Side chains at the interface of a minibinder and precorrin-2 dehydrogenase

The target is precorrin-2 dehydrogenase from Bacillaceae, and the binder is a three-helix protein of 73 residues. All structures and binding changes here are predictions from a computational model, not measurements.

Target sequence: MTEMVPLVFSLQNKKIVIIGGGKIAFRKAKAFLKSGASITIISPHICDELKQLPTITWIKKYFEKDDLTNAHIVIAATNDKKINNFVKDCTTDFQWFNDVSNQNNSDFHTPAVVRRGDLIISVSTSGKSPVLSKKIKKELETYFDDHYSEIVNDYASERKKTVVE

Starting design: RSKSEEEFDQLMEEIMEQAFELYELFMEAGFEEKGEEFMREFMNLMLDEGSDFEEDFDSLMSDYEKKFRKLNQ

The predicted pose of the binder on its target:
């Protein structure tokens, strides 16, 4: 009887370790690329898209428990459920874990996101219907178009003018 | 039903059709393992709530269309 809680995190200077080197790993690395976190990929092979991402660190090896040392966030992103479960077993209570193939075995989910500058709108169905989340995201993108990044800045400027300095 | 809902439903039908056509192309050419790999990747994309759906689908299709041409040369 637990509810998911939406939070907005600053990940500046946090360490993210992603286990896996395919398209799943690429999508997760891309989602955190501008967060200020360090992103390390542990995999014997990586896809071409991962090779082209700036600022990621690839360690070419099979996963071992010591690879999680000092990680704040651990993402199991392989196509092998046994490997993903083993990664979970290696995490500590202080590490936030996500298994992309098993949301019920995860501490957090990455939701569908609409970004317009500093405006963030996230949509989650708590893992029940990713398709519905994507559908809602598409509708929100239409309503909250690209002008909203300037609208947020305008409201921030109006607050300063009312002498809330 | 809103226009955006109809547009999404049409997009989903088109994406499913394109994915199925590419899958069938692999299977008809005898590249069954690569066809199954493609379908697994497509399903993973569809089940990933946080994926950038349209861009990630286009990337997946481009990658596997290239792989098909390389196998079928």
């Amino acid at each position: 009887m637990t509810e998911m809680v939406p939070l907005v995190f600053s990940l500046q200077n946090k360490k993210i370790v992603i286990i896996g080197g395919g398209k799943i790993a690429f999508r997760k690395a891309k989602a955190f690329l501008k967060s200020g976190a360090s992103i390390t990929i542990i995999s014997p092979h990586i896809c071409d898209e991962l090779k082209q991402l700036p600022t990621i660190t690839w360690i070419k090896k099979y996963f071992e428990k010591d690879d999680l040392t000092n990680a704040h966030i651990v993402i199991a992103a392989t196509n092998d459920k046994k490997i993903n479960n083993f990664v979970k077993d290696c995490t500590t209570d202080f590490q936030w874990f996500n298994d992309v193939s098993n949301q019920n075995n995860s501490d957090f989910h990455t939701p569908a996101v609409v970004r317009r500058g500093d405006l963030i709108i996230s949509v989650s169905t708590s893992g029940k219907s990713p398709v519905l989340s994507k559908k809602i995201k598409k509708e929100l993108e239409t309503y909250f178009d690209d002008h909203y990044s300037e609208i947020v800045n305008d409201y921030a400027s109006e607050r300063k003018k009312t002498v809330v300095e | 039903r809103s226009k955006s809902e109809e547009e999404f439903d049409q997009l989903m039908e088109e994406i499913m059709e394109q994915a199925f056509e590419l899958y069938e192309l692999f299977m008809e050419a005898g590249f069954e393992e690569k066809g199954e790999e493609f379908m697994r990747e497509f399903m993973n994309l569809m089940l990933d709530e946080g994926s950038d759906f349209e861009e990630d689908f286009d990337s997946l299709m481009s990658d596997y269309e290239k792989k098909f041409r390389k196998l079928n040369q």

Binder helix 1 lies along the target helix carrying V131, K134, K135 and K138, with binder F8 against those residues. Helices 2 and 3 meet another lysine- and arginine-rich helix, around target K23 to K30. In the loop joining them, binder D48 forms salt bridges with target R27 and K28, while binder E49 hydrogen-bonds to target S124, T125 and S133. Each trial modifies the running best, initially this design.

Trial 1. Taken together, E5W in helix 1, D48F in the loop and D56E in helix 3 appear to disfavor binding in the model. The variant cannot be placed reliably, so its contacts are unknown. Phenylalanine cannot form the salt bridges of binder D48, a plausible cost, although the changes facing target K135 and K30 may also contribute.

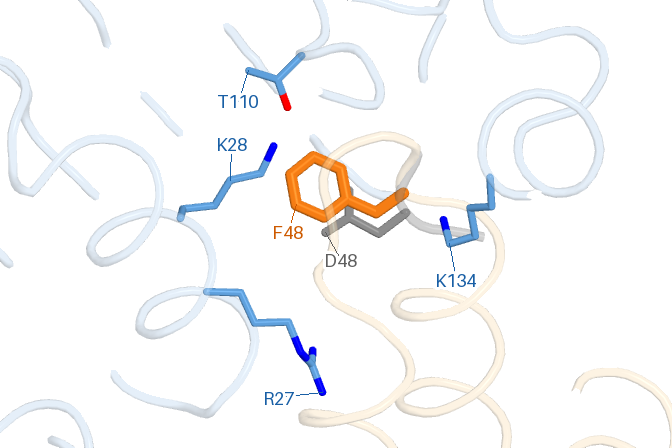
D48F near target R27, K28 and K134, with the old side chain gray, the new one orange and target residues blue. These views use one predicted model apiece and draw its polar contacts as dashes; only those that persist from model to model count as bonds in the text.

Trial 2. Predicted affinity after E5D and F8L in helix 1 and E54Q in helix 3 stands below that of the running best. No dependable pose emerges. Leucine offers less surface than the ring lying against target V131 and its neighboring lysines, and glutamine lacks the charge that paired with target K138. Either could matter, as could shortening binder E5.

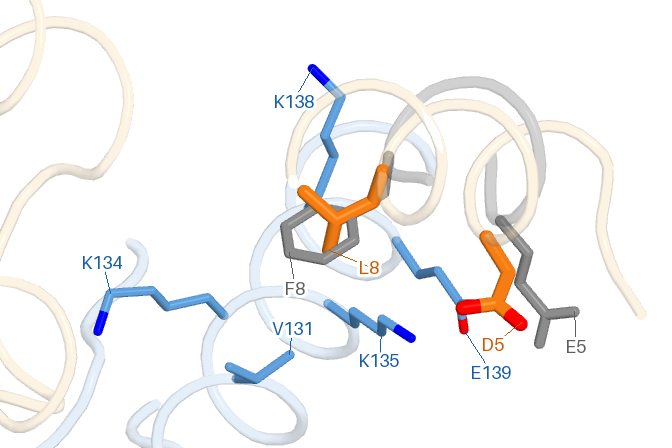
F8L and E5D with target V131, K134, K135, K138 and E139.

Trial 3. F8Q, combined with E41W in helix 2, greatly weakens predicted binding. The binder's placement is uncertain. A polar amide probably substitutes poorly for the ring at binder position 8, while tryptophan adds bulk where glutamate rested on target K23.

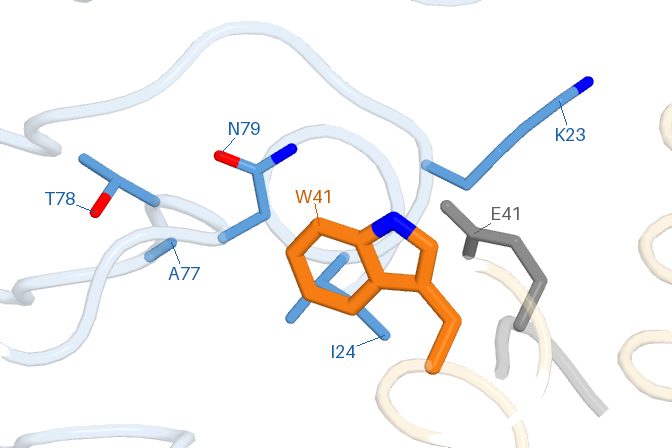
E41W with target K23, I24 and N79.

Trial 4. As a pair, M12Y in helix 1 and E41D appear to favor binding in the model. Binder M12 had no consistent contact, whereas tyrosine reaches target V131. The shorter binder D41 only grazes target K23, and binder L45 leaves target R27. Extra nonpolar packing is the likeliest benefit, though neither substitution is tested alone. This variant becomes the running best.

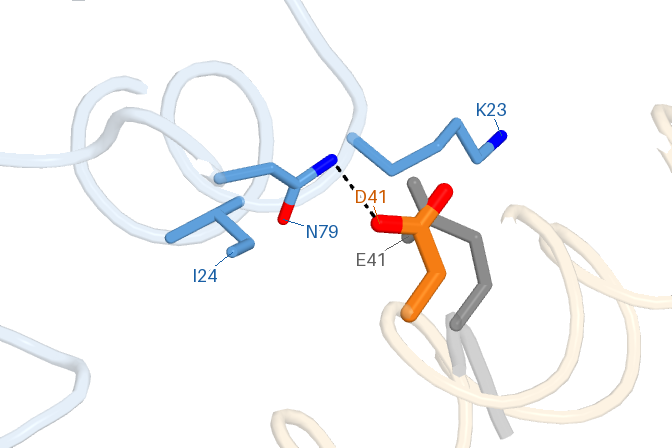
E41D with target K23, I24 and N79.

Trial 5. Computed affinity after F8M and the helix 3 substitution S59Y stands far below that of the running best. Methionine keeps target K135 and K138 but loses V131 and K134, suggesting that a flexible chain covers this patch less well than a ring. Binder Y59 finds target F26, and binder F53 gains target V131, evidently without compensating.

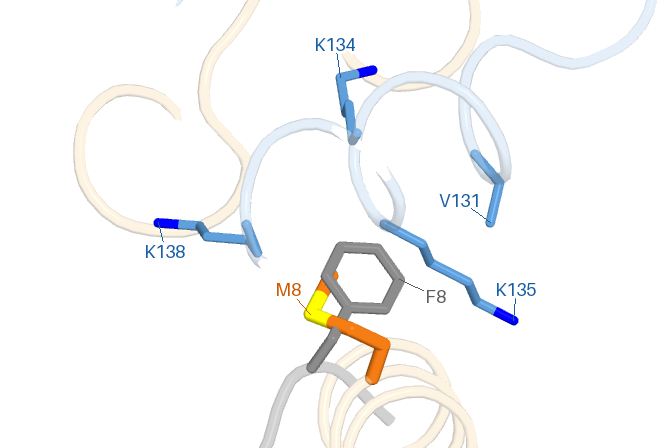
F8M with target V131, K134, K135 and K138.

Trial 6. S59K and D63K, both in helix 3, sharply weaken predicted binding. Binder K59, replacing a serine with little contact, sits near the like charge of target K30. Binder K63 largely gives up the aspartate's contact with target K23, and binder G50 loses its backbone hydrogen bond to target T110. Repulsion from this basic surface is a reasonable explanation.

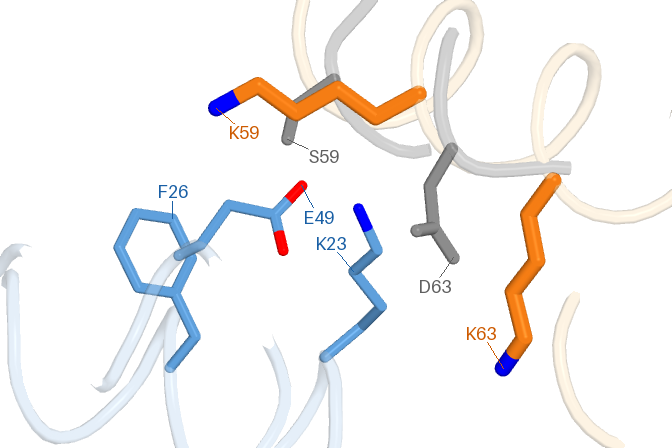
S59K and D63K with target K23, F26 and E49.

Trial 7. Together, E49Y in the loop and K66H in helix 3 appear to disfavor predicted binding strongly. The model settles on no reliable arrangement. Binder K66 had no lasting contact, whereas binder E49 hydrogen-bonded to target H109, S124, T125 and S133. Suspicion therefore falls on the tyrosine, which is bulkier and cannot reproduce a carboxylate's bonding.

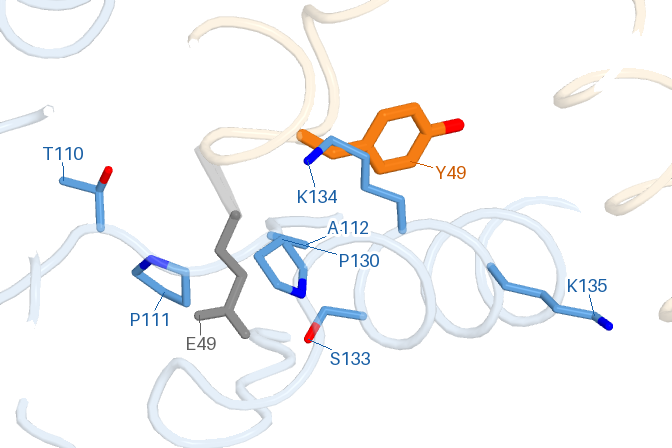
E49Y, laid onto the earlier design's pose, with target T110, P111, P130 and S133.

Trial 8. Modelled affinity after R1Q at the N-terminus, S4V in helix 1 and F53L in helix 3 stands above that of the running best. Serine only brushed target E139 and T142; valine packs against both and against K138. Binder L53 retains the contact with target K134, and binder Q1 newly grazes target K135. Valine's added packing may explain the gain, although removing a positive charge could also help. All three are carried forward.

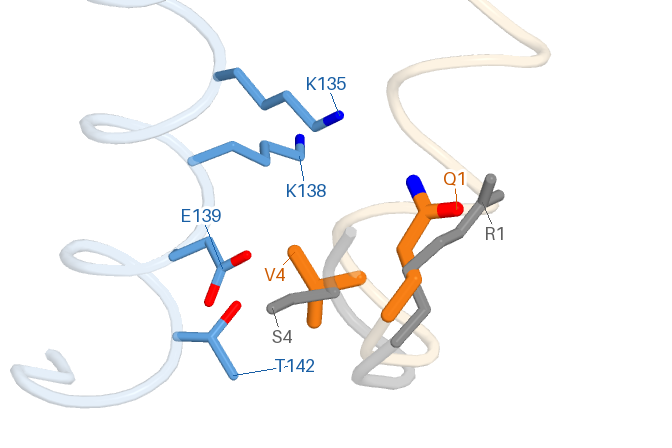
S4V and R1Q with target K135, K138, E139 and T142.

Trial 9. L47H in helix 2, E49L and L60E in helix 3 greatly weaken predicted binding. No trustworthy pose results. Both replaced leucines were marginal to the interface, though they may support the binder's fold. The clearest chemical loss is at binder position 49, where a leucine side chain can make no hydrogen bonds.

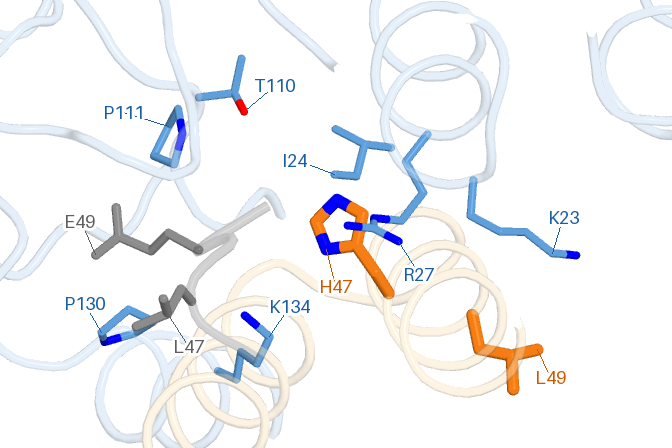
E49L and L47H, laid onto the earlier design's pose, with target R27, T110, P111 and P130.

Trial 10. Taken together, E49Q and the helix 3 substitutions L53T and D63Y appear strongly unfavorable in the model. Glutamine keeps the hydrogen bond to target S133 and adds one to the T110 backbone, but loses those to H109, S124 and T125. Binder T53 hydrogen-bonds to target K134 in place of packing, and binder Y63 still rests on target K23. Binder G50 loses its backbone bond, suggesting a disturbed loop.

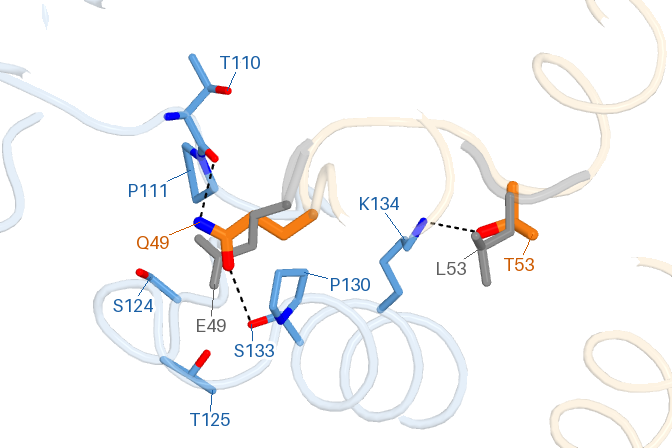
E49Q and L53T with target T110, S124, T125, S133 and K134.

Trial 11. Predicted affinity after L45A in helix 2 and E49Q stands below that of the running best. Alanine gives up leucine's packing on target R27, while its backbone bonds to target K134. Glutamine again loses the hydrogen bonds to target H109, S124 and T125, and binder G50 again releases target T110. The repetition suggests that an amide, which donates as well as accepts hydrogen bonds, fits differently from the carboxylate.

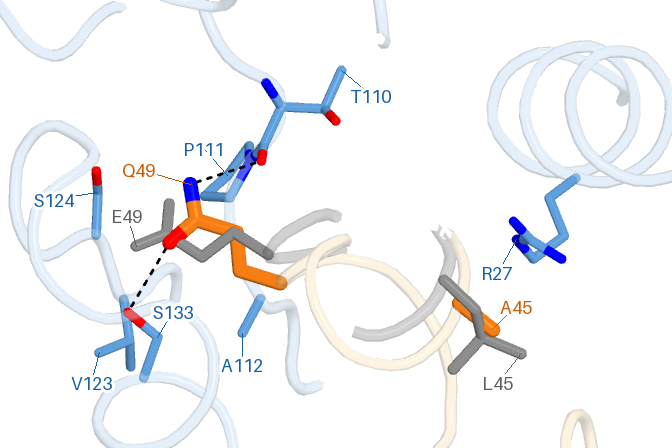
E49Q and L45A with target R27, T110, S124 and S133.

Trial 12. F8Y with L45R severely weakens computed binding. The pose is too uncertain to read. Arginine puts a positive charge where binder L45 lay against target R27, and tyrosine adds a hydroxyl to a closely packed ring. Both are plausible liabilities.

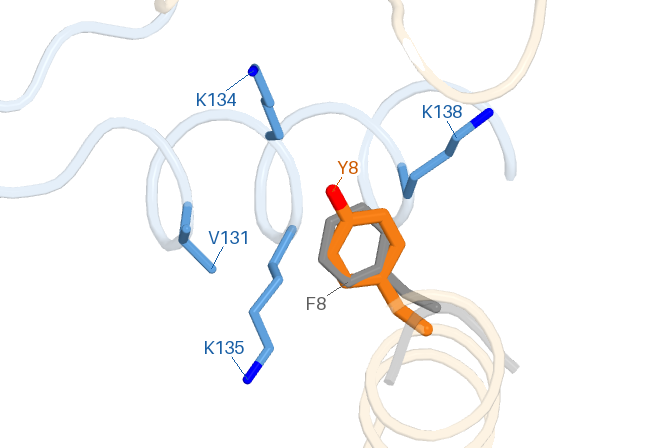
F8Y with target V131, K134, K135 and K138.

Trial 13. As a set, D48L, E49F and L60V appear to disfavor binding heavily in the model. No convincing placement is found. Binder L60 scarcely met target K23, so the likelier cause is replacing both loop carboxylates with hydrocarbons that can form neither salt bridges nor side-chain hydrogen bonds.

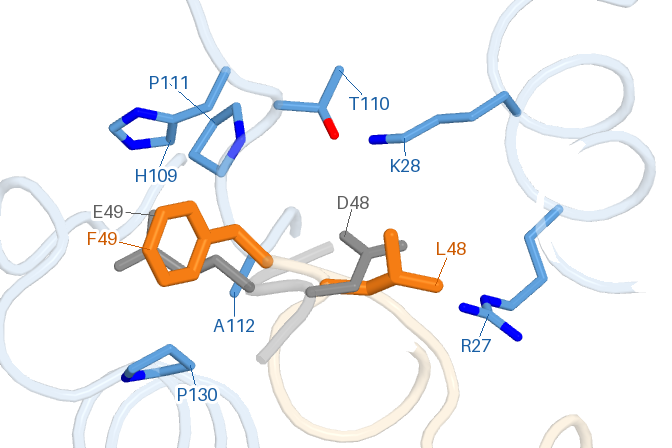
E49F and D48L, laid onto the earlier design's pose, with target R27, K28, H109 and T110.

Trial 14. Computed affinity after F8Y and the helix 2 substitution E37L stands below that of the running best. Tyrosine keeps the target lysines but loses V131, while binder position 37 only skims target N79 before and after. The hydroxyl may therefore shift the ring unfavorably. The milder loss than in trial 12 hints that L45R contributed there.

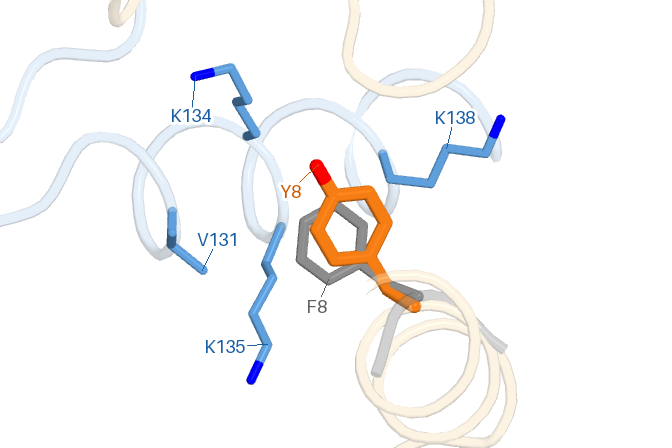
F8Y with target V131, K134, K135 and K138.

Trial 15. F8N and D9S, neighbors in helix 1, greatly weaken predicted binding. Asparagine hydrogen-bonds to the backbone of target K135 but packs only on K138, and serine loses the salt bridge to target K135. Binder V4 and E5 also shed contacts. New polar bonds around the loop apparently cannot offset a loosened helix 1.

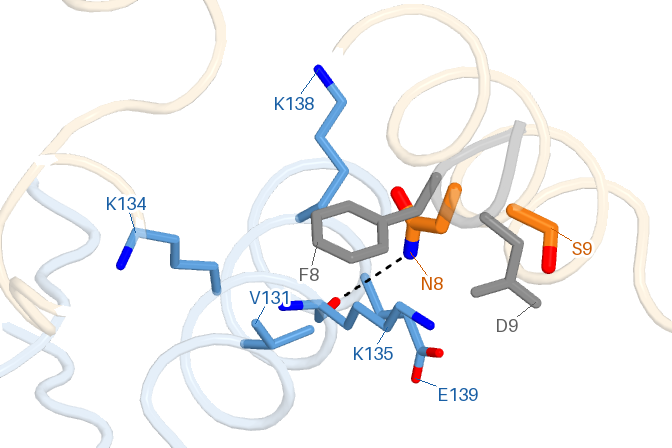
F8N and D9S with target V131, K134, K135 and K138.

Trial 16. Together, Q1Y and E54Y appear to disfavor binding in the model. Binder position 1 loses its faint contact with target K135. Binder Y54 hardly reaches target K138, where glutamate formed a salt bridge. That lost pairing is the probable cost, despite a new hydrogen bond from binder D41 to target N79.

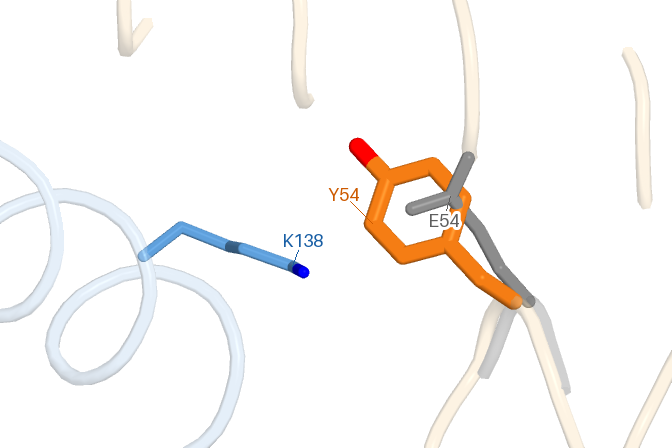
E54Y with target K138.

Trial 17. Predicted affinity after N44D in helix 2 and D48V stands far below that of the running best. Binder D44 stays on target I24 and gains a salt bridge to target R27. Valine keeps the backbone bond to target K134 but loses the salt bridges to R27 and K28 and the contact with V100. An acid at binder position 44 seemingly cannot replace the one at 48.

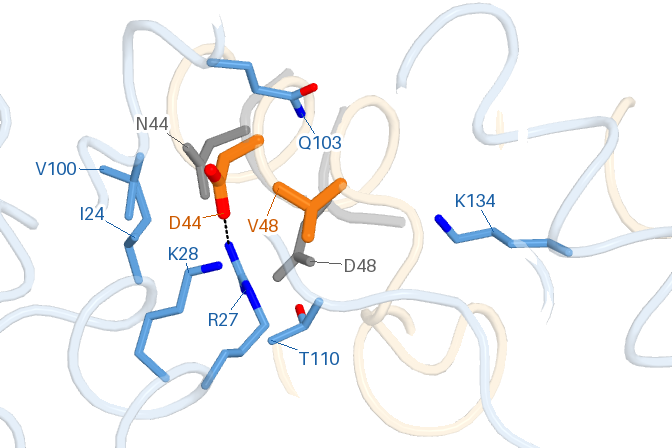
D48V and N44D with target I24, R27, K28, V100 and K134.

Trial 18. N44I and L47N, both in helix 2, strengthen predicted binding. Asparagine 44 packed only on target I24, whereas isoleucine also reaches target N79, V100 and S101. Binder position 47 remains peripheral, and binder D41 gains a hydrogen bond to target N79. Binder D48 loses target R27 and V100 but keeps K28. Isoleucine's broader packing is the likeliest source of the gain, and both substitutions are kept.

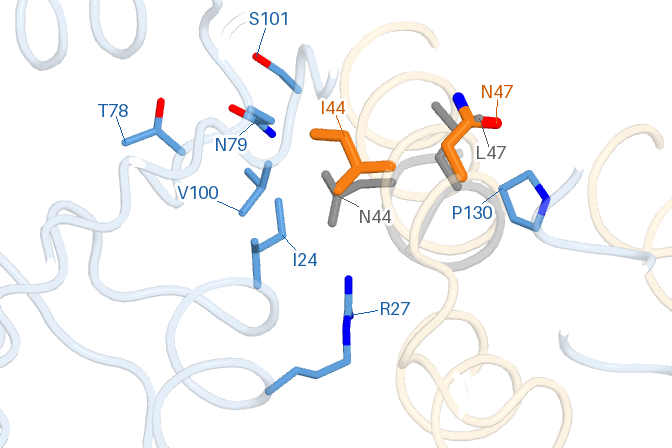
N44I and L47N with target I24, N79, V100, S101 and P130.

The best design overall carries R1Q, S4V, M12Y, E41D, N44I, L47N and F53L. Its interface is modelled with confidence, and it is predicted to bind far better than the starting design.

Final design: QSKVEEEFDQLYEEIMEQAFELYELFMEAGFEEKGEEFMRDFMILMNDEGSDLEEDFDSLMSDYEKKFRKLNQ

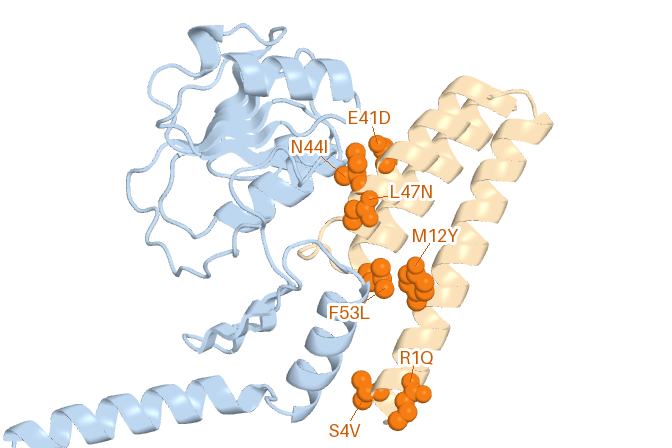
The final complex, with the target pale blue, the binder pale orange and side chains that differ from the start as orange spheres.

Because substitutions came in groups, the preferences at individual positions are inferences. The predictions favor phenylalanine at binder position 8, against target V131 and the hydrocarbon stems of the nearby lysines, and glutamate at binder position 49, bonded to target S124, T125 and S133. Every variant replacing either fares worse, even with tyrosine or glutamine. They also favor aspartate at binder position 48, paired with target K28, and acids at 9 and 54, facing target K135 and K138.

Around these anchors, the predictions favor added nonpolar packing: binder V4 against target K138, E139 and T142, binder Y12 on target V131, and binder I44 between target I24 and V100. They disfavor positive charges facing the target helix from K23 to K30, smaller or polar replacements for binder F8, and hydrophobic replacements for the loop's acids.